User: What is the target, and where does the binder sit?

Reply: The target is PhnG, a phosphonate C-P lyase system protein from Chromobacteriaceae. A nanobody is modelled against a helix, the proline-rich loop after it, and a neighbouring helix. All structures and binding effects here are a model's predictions, not measurements.

User: Here is the target: MDTSTRQRCLSVLANSPIERLLELLPPALPPAPRWLRRAETGLMMLQGRSGGTGARFNLGEISVSRASCQIGDHIGHGWVRGGDGRHAELIAQADALLQDPARRDVLIREWISPLETELAERRAARSREAAASKVEFFTMVRGE

And the starting nanobody, numbered sequentially rather than by an antibody scheme: EVQLVESGGGLVQAGGSLRLSCVASGITFTNYYMAWYRQPPGNERDWVATISKRETAYADSVKGRFTVSRDNAKNTLYLQMNSLEPEDTATYYCWDVRNQIWGQGTLVTVSS

Modelled complex:
Amino acid sequence: MDTSTRQRCLSVLANSPIERLLELLPPALPPAPRWLRRAETGLMMLQGRSGGTGARFNLGEISVSRASCQIGDHIGHGWVRGGDGRHAELIAQADALLQDPARRDVLIREWISPLETELAERRAARSREAAASKVEFFTMVRGE
Amino acid sequence: EVQLVESGGGLVQAGGSLRLSCVASGITFTNYYMAWYRQPPGNERDWVATISKRETAYADSVKGRFTVSRDNAKNTLYLQMNSLEPEDTATYYCWDVRNQIWGQGTLVTVSS
């Protein structure tokens, strides 16, 4: 699977609430994962950029959660903002499964695409209301 | 803290039946996405059955013989296993998809 498609799928999963992931998850489940890394929550420094000056400044710290697992011959990685390690672990499992040709197309069609549609509708509703200010962020993983 | 405890395993002859239970604590059961897995001796843990808010699903090897159900008032997940075969011998685990936790397992042995 190419990197662009993988990143798009993982972005959909990370930006969907875990309750929506579970609601739409196909009920035929994969073999149990072998955990290489159970979820860890760390801190990441948020930085912003002032307008015309371009200067960077710290906005604060956010929690991030990461996990890694193996299903069959594929290693999956999950990453999500916040302290919900179970969300990161679900994404790690999804990433491993998306690398399996036998499971990929079904997961995209039956799980990822419906979630992506919901996400797109939510974003479209926000765009219709008003233009939003944007702040560019750089990340720094604490303790690395 | 979420805990899962399986029970109901034992020794049974081929063609027999068993009912497994999984009692959950530390969560609200009404929105549960729960599954049964099994680990045959010397093998990986394989999916058996799922129950979600809306539907159930079964592995091909158990369709028509096994039934998953739940009792939300008792926070209990069940697996009714009928027409058991020696190939069903395994340690059976319940799995909470949201919390990514396993129970300790209950051993089912099916003799010829």
């Amino acid at each position: 699977m190419d990197t662009s498609t993988r990143q798009r799928c993982l972005s959909v999963l990370a930006n969907s609430p875990i309750e929506r992931l579970l609601e739409l998850l196909p009920p035929a489940l994969p073999p149990a994962p072998r955990w290489l890394r159970r979820a860890e929550t760390g801190l990441m420094m948020l930085q912003g950029r002032s307008g015309g000056t371009g200067a960077r400044f710290n906005l604060g710290e956010i929690s991030v959660s990461r996990a890694s697992c193996q299903i069959g011959d594929h290693i999956g990685h999950g990453w999500v903002r916040g302290g919900d390690g179970r969300h990161a672990e679900l994404i790690a499992q999804a990433d491993a499964l998306l690398q399996d040709p036998a499971r990929r197309d079904v997961l995209i069609r039956e799980w990822i695409s419906p979630l992506e549609t919901e996400l797109a509708e939510r974003r479209a509703a926000r765009s219709r209301e008003a233009a939003a200010s944007k702040v560019e962020f750089f990340t720094m993983v604490r303790g690395e | 803290e979420v805990q899962l405890v399986e029970s109901g395993g034992g020794l049974v002859q081929a063609g027999g039946s068993l009912r497994l239970s999984c009692v959950a604590s530390g969560i609200t059961f009404t929105n549960y996405y729960m599954a049964w897995y099994r680990q045959p001796p010397g093998n990986e843990r394989d999916w058996v059955a799922t129950i979600s808010k809306r539907e159930t699903a079964y592995a091909d090897s158990v369709k028509g013989r096994f039934t998953v159900s739940r009792d939300n008032a008792k926070n209990t997940l069940y697996l009714q296993m009928n027409s058991l075969e020696p190939e069903d011998t395994a340690t059976y685990y319940c799995w909470d998809v949201r919390n990514q936790i396993w129970g300790q397992g209950t051993l089912v042995t099916v003799s010829s």

The first mutant swaps N to T at position 99 and Q to N at 100, in CDR3. N99 hydrogen-bonds to target R86, while Q100 contacts target R38, R86, E89 and Q93. Does predicted binding survive intact?

Reply: Yes, it is predicted to improve, making this the incumbent. T99 has no steady contact, N100 rests against target R86, and binder V97 gains a backbone hydrogen bond there. Binder R98 loses target I18 and E19. These contacts leave the gain unexplained.

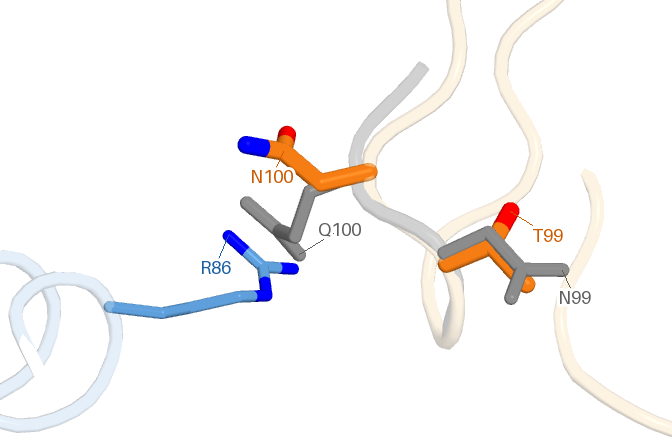
N to T at 99 and Q to N at 100 near target R86, with old side chains gray (laid onto the new pose), new ones orange and the target blue. In every panel, a dashed line is a polar contact in that particular model; only those that persist from model to model count as bonds in the text.

User: Is A to Y at position 57 with W to Q at 95 predicted to bind weaker or stronger? A57, in CDR2, touches target P27, and W95, in CDR3, touches target L29.

Reply: Much weaker, the model predicts. No reliable binding arrangement emerges. Crowding at 57 or lost hydrophobic contact at 95 could be responsible.

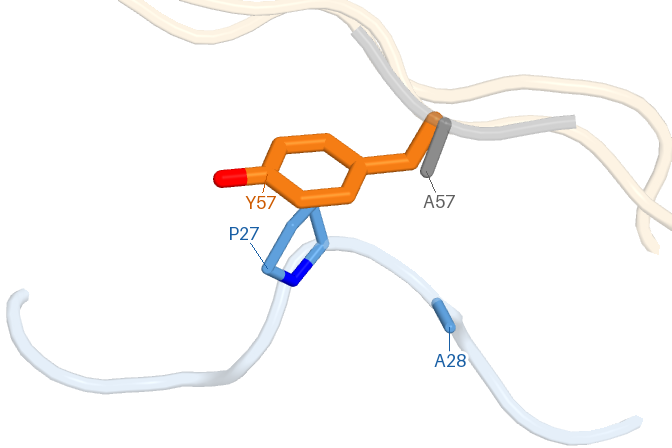
A to Y at 57, overlaid on the incumbent's pose, with target P27 and A28.

User: Indicate whether A to F at position 57 alone, beside target P27, raises, lowers or preserves predicted binding.

Reply: It lowers predicted binding sharply, leaving no convincing complex. There is probably too little room for a ring.

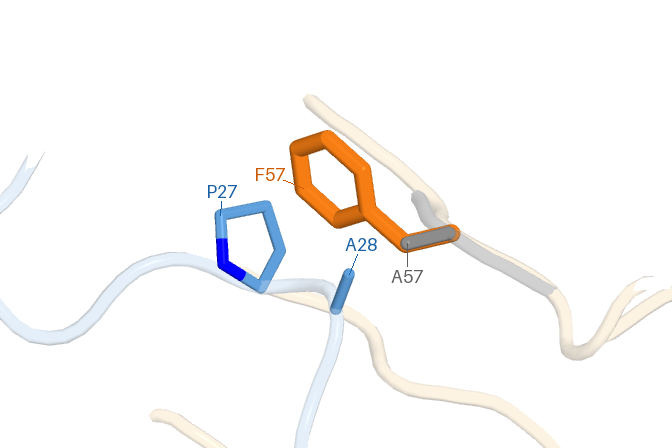
A to F at 57, overlaid on the incumbent's pose, with target P27 and A28.

User: Evaluate Y to M at position 33 with V to R at 97. Y33, in CDR1, lies against target L25 and hydrogen-bonds to its backbone; V97's backbone bonds to target R86.

Reply: Predicted affinity decreases. M33 touches target L25, P27 and L29, and R97 touches L22 and L25. Both hydrogen bonds disappear, along with binder N100's contact with target R86, which may explain the decline.

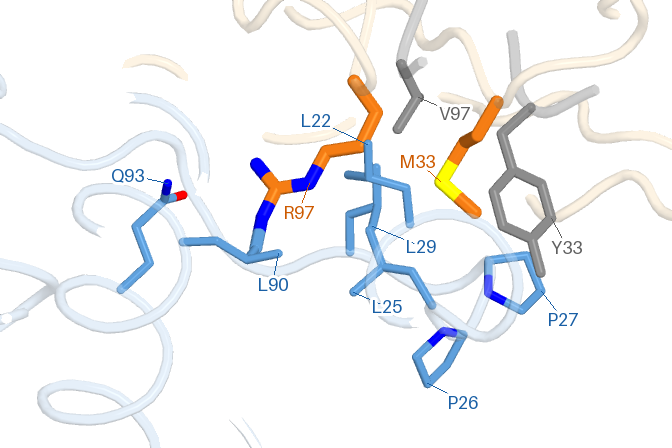
Y to M at 33 and V to R at 97, with target L22, L25, P27 and L29.

User: Does modelled binding get worse or better with W to D at position 95 and R to N at 98? They touch target L29 and L22, respectively.

Reply: Far worse, most likely. The model cannot place the binder confidently. Short polar side chains presumably cover those leucines poorly.

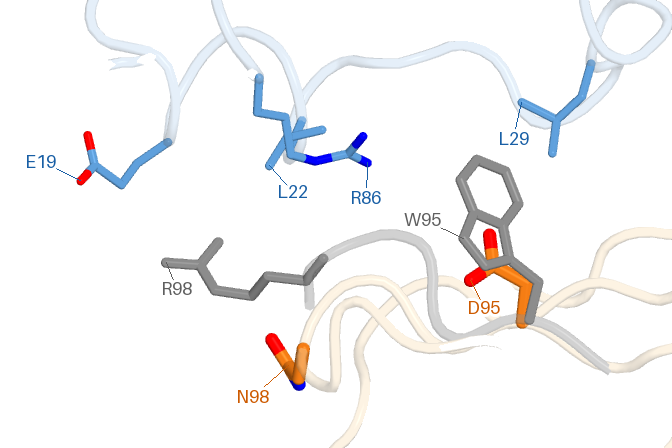
W to D at 95 and R to N at 98, overlaid on the incumbent's pose, with target L22 and L29.

User: Does computed binding survive Y to I at position 33 with V to E at 97? The old residues bond to target L25 and R86, respectively.

Reply: No, it is predicted to weaken drastically, with no dependable pose. Losing tyrosine's hydroxyl or putting an acid near target leucines could each hurt.

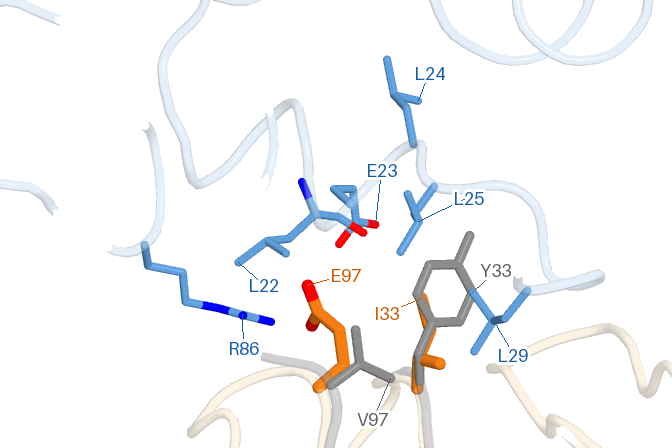
Y to I at 33 and V to E at 97, overlaid on the incumbent's pose, with target L22, L25 and R86.

User: Would V to A at position 97 be expected to bind weaker or stronger? V97 bonds to target R86 through its backbone.

Reply: It is predicted to be stronger, and it becomes the incumbent. A97 keeps that bond, binder R98 regains its salt bridge with target E19, and binder Y33's hydrogen bond moves from target L25 to P26. The smaller side chain may let CDR3 settle more comfortably.

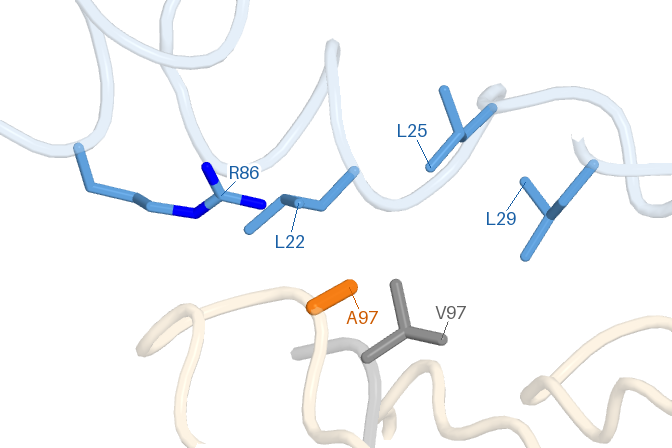
V to A at 97, with target L22, L25, L29 and R86.

User: Indicate what Y to Q at position 33 does. Y33 now covers target L25 and L29 and bonds to P26's backbone.

Reply: It lowers predicted binding. Q33 touches target L25 and bonds to its backbone, but binder Y37 and R45 lose their hydrogen bonds to the target loop. The ring may help seat that loop against the framework.

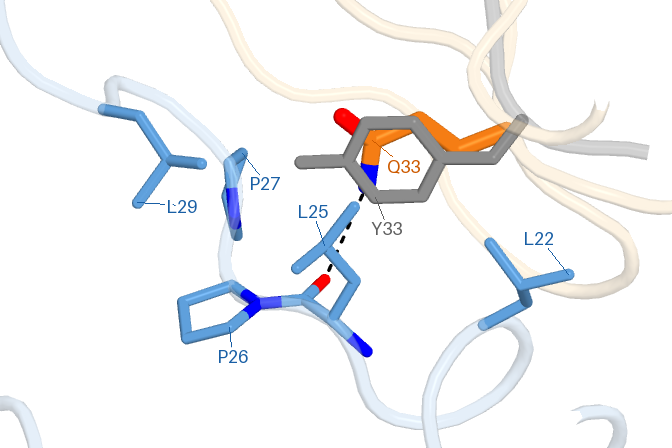
Y to Q at 33, with target L25, P26 and L29.

User: Evaluate Y to F at position 33, with the same starting contacts.

Reply: Predicted affinity decreases. F33 lies against target L25, P26, P27 and L29 but cannot hydrogen-bond. Only the hydroxyl is missing, so a ring alone seems insufficient.

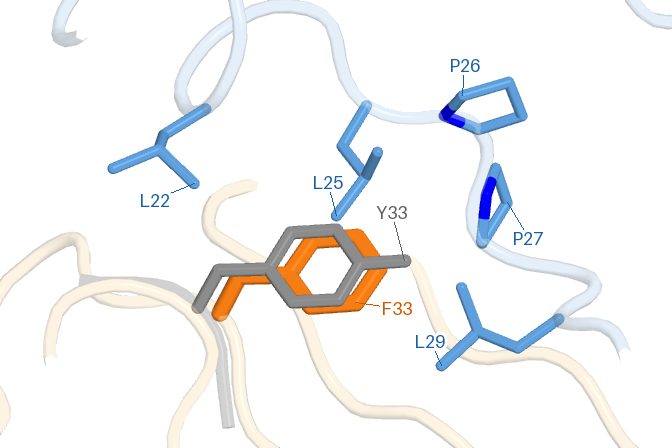
Y to F at 33, with target L25, P26, P27 and L29.

User: Is predicted binding worse or better with A to M at position 97 and N to Y at 100? A97 bonds to target R86; N100 touches R86 and bonds to target E89.

Reply: Much worse, most likely. No trustworthy complex forms. Both swaps add bulk, and either might crowd CDR3 against the helices.

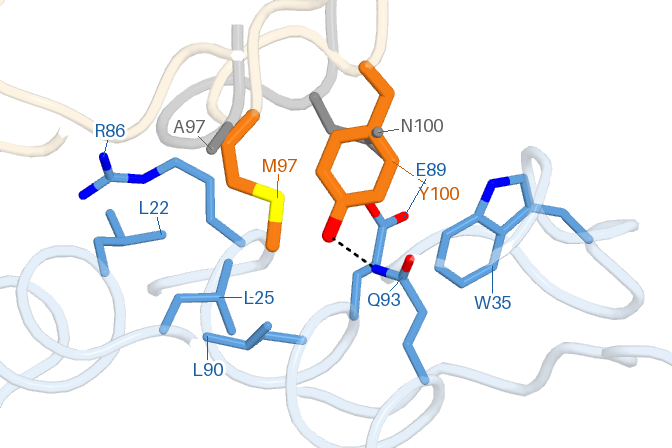
A to M at 97 and N to Y at 100, with target L22, R86 and E89.

User: Does modelled binding survive Y to A at position 33 with T to K at 50? Y33 holds target L25, P26 and L29; T50, in CDR2, touches target P27 and bonds to its backbone.

Reply: No, it is expected to weaken. The binder shifts: A33 only grazes target L22, K50 bonds to target L25's backbone while touching P27, and binder Y37 loses the loop. New contacts, including binder R98's salt bridge with target D84, apparently cannot compensate.

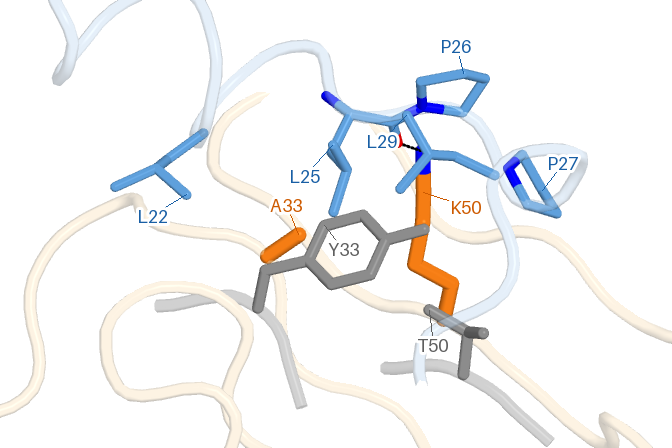
Y to A at 33 and T to K at 50, with target L22, L25 and P27.

User: Is Y to D at position 33 with K to Y at 53 predicted to bind weaker or stronger? Y33 holds the target loop, and K53, in CDR2, forms a salt bridge with target E23.

Reply: It is expected to be far weaker, with no credible placement. Either an acid among leucines or the forfeited salt bridge might account for it.

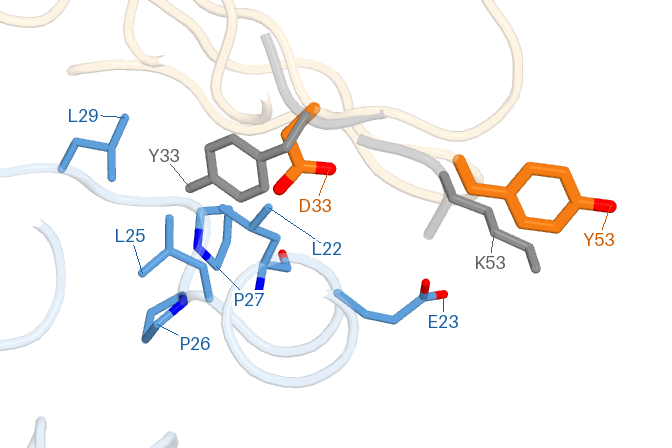
Y to D at 33 and K to Y at 53, overlaid on the incumbent's pose, with target E23, L25 and L29.

User: Indicate what R to Y at position 98 with T to D at 99 does. R98 pairs with target E19 and touches L22; T99 only brushes target R86.

Reply: It raises predicted binding, giving a new incumbent. Y98 nestles against target I18, E19, L22 and R86, hydrogen-bonding to E19 and R86, while D99 forms a salt bridge with R86. Binder A97 and N100 let go of that arginine, but the pair probably complements it better.

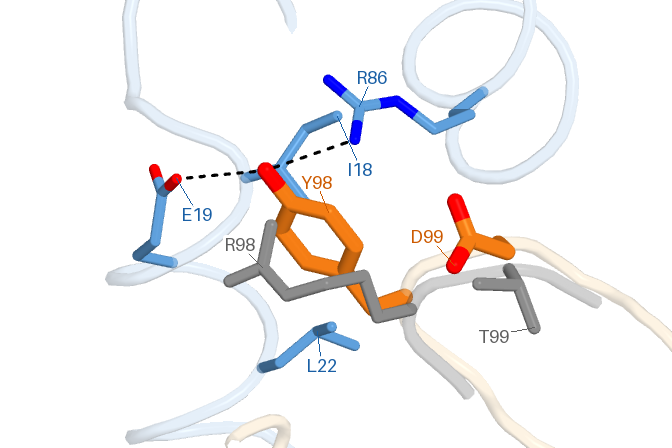
R to Y at 98 and T to D at 99, with target I18, E19, L22 and R86.

User: Evaluate Y to R at position 98, keeping D99. Y98 spans target I18, E19, L22 and R86.

Reply: Predicted affinity decreases. R98 restores the salt bridge with target E19 but loses I18 and brings positive charge near R86, probably causing repulsion. Tyrosine therefore appears to matter in itself; D99's share remains unknown.

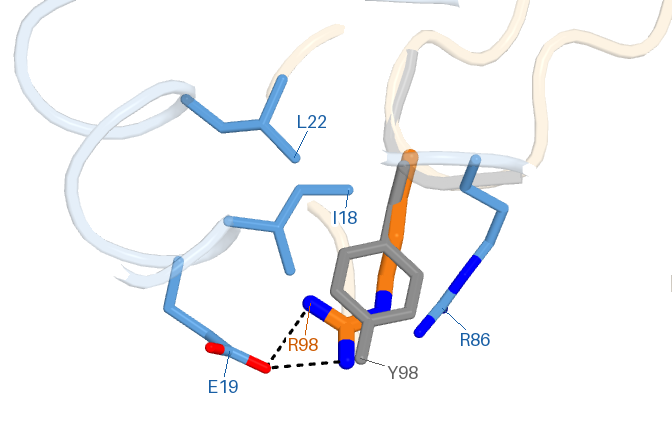
Y to R at 98, with target I18, E19, L22 and R86.

User: Is computed binding worse or better with N to L at position 100? N100 bonds to target E89 and, through a backbone hydrogen bond, to R38.

Reply: Far worse, most likely. The pose becomes unreliable. Leucine is similar in size but lacks the amide, suggesting these charged surroundings need polarity.

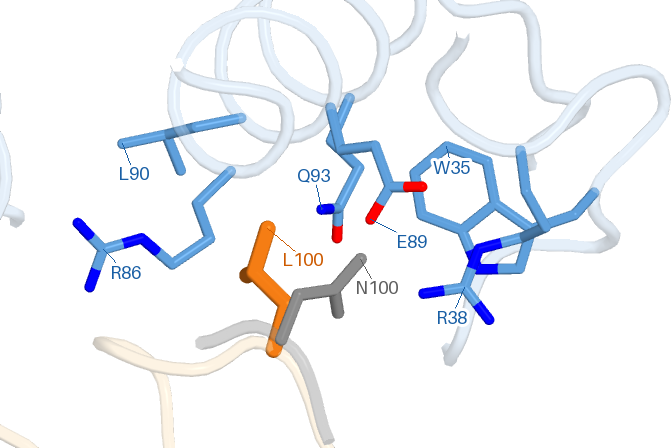
N to L at 100, with target R38, R86 and E89.

User: Does predicted binding survive A to I at position 57, where alanine touches target P27?

Reply: No, predicted binding falls steeply, and no confident arrangement remains. As with the rings, bulk is the likely problem.

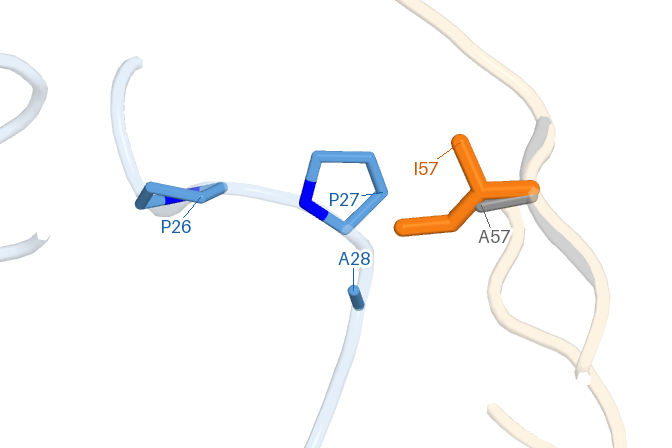
A to I at 57, overlaid on the incumbent's pose, with target P26, P27 and A28.

User: Which design is best overall?

Reply: The incumbent with A97, Y98, D99 and N100. Its modelled interface is confident, and it is predicted to bind far better than the start: EVQLVESGGGLVQAGGSLRLSCVASGITFTNYYMAWYRQPPGNERDWVATISKRETAYADSVKGRFTVSRDNAKNTLYLQMNSLEPEDTATYYCWDAYDNIWGQGTLVTVSS

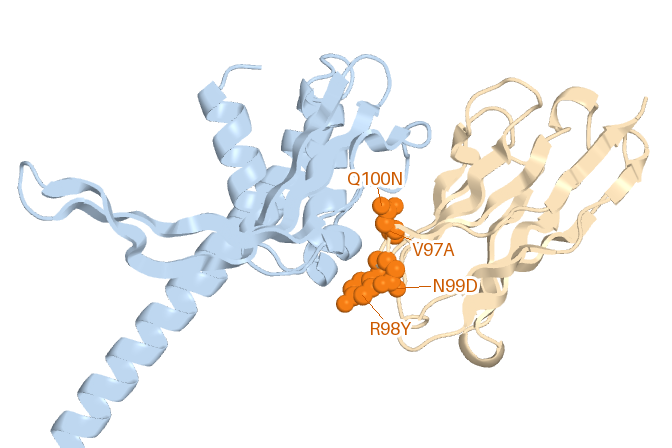
The final complex, target pale blue and binder pale orange, with side chains that differ from the start as orange spheres.

User: What does this target want from a binder?

Reply: The predictions favor covering its loop with aromatic side chains and hydrogen-bonding to the exposed backbone. Binder Y33 does both and beats every replacement tried. Binder W95 and T50 add contacts, as do framework residues Y37, R45, W47 and W102, though none is tested alone.

At the helices, they favor tyrosine at binder position 98, joining hydrophobic contact with hydrogen bonds, and a small polar residue at 100. Binder D99 and K53 supply opposite charges to target R86 and E23, although their separate value is untested. Positions 57 and 97 do best with alanine.

The predictions argue against bulk at 57, losing the ring or hydroxyl at 33, positive charge at 98, and a hydrophobic residue at 100.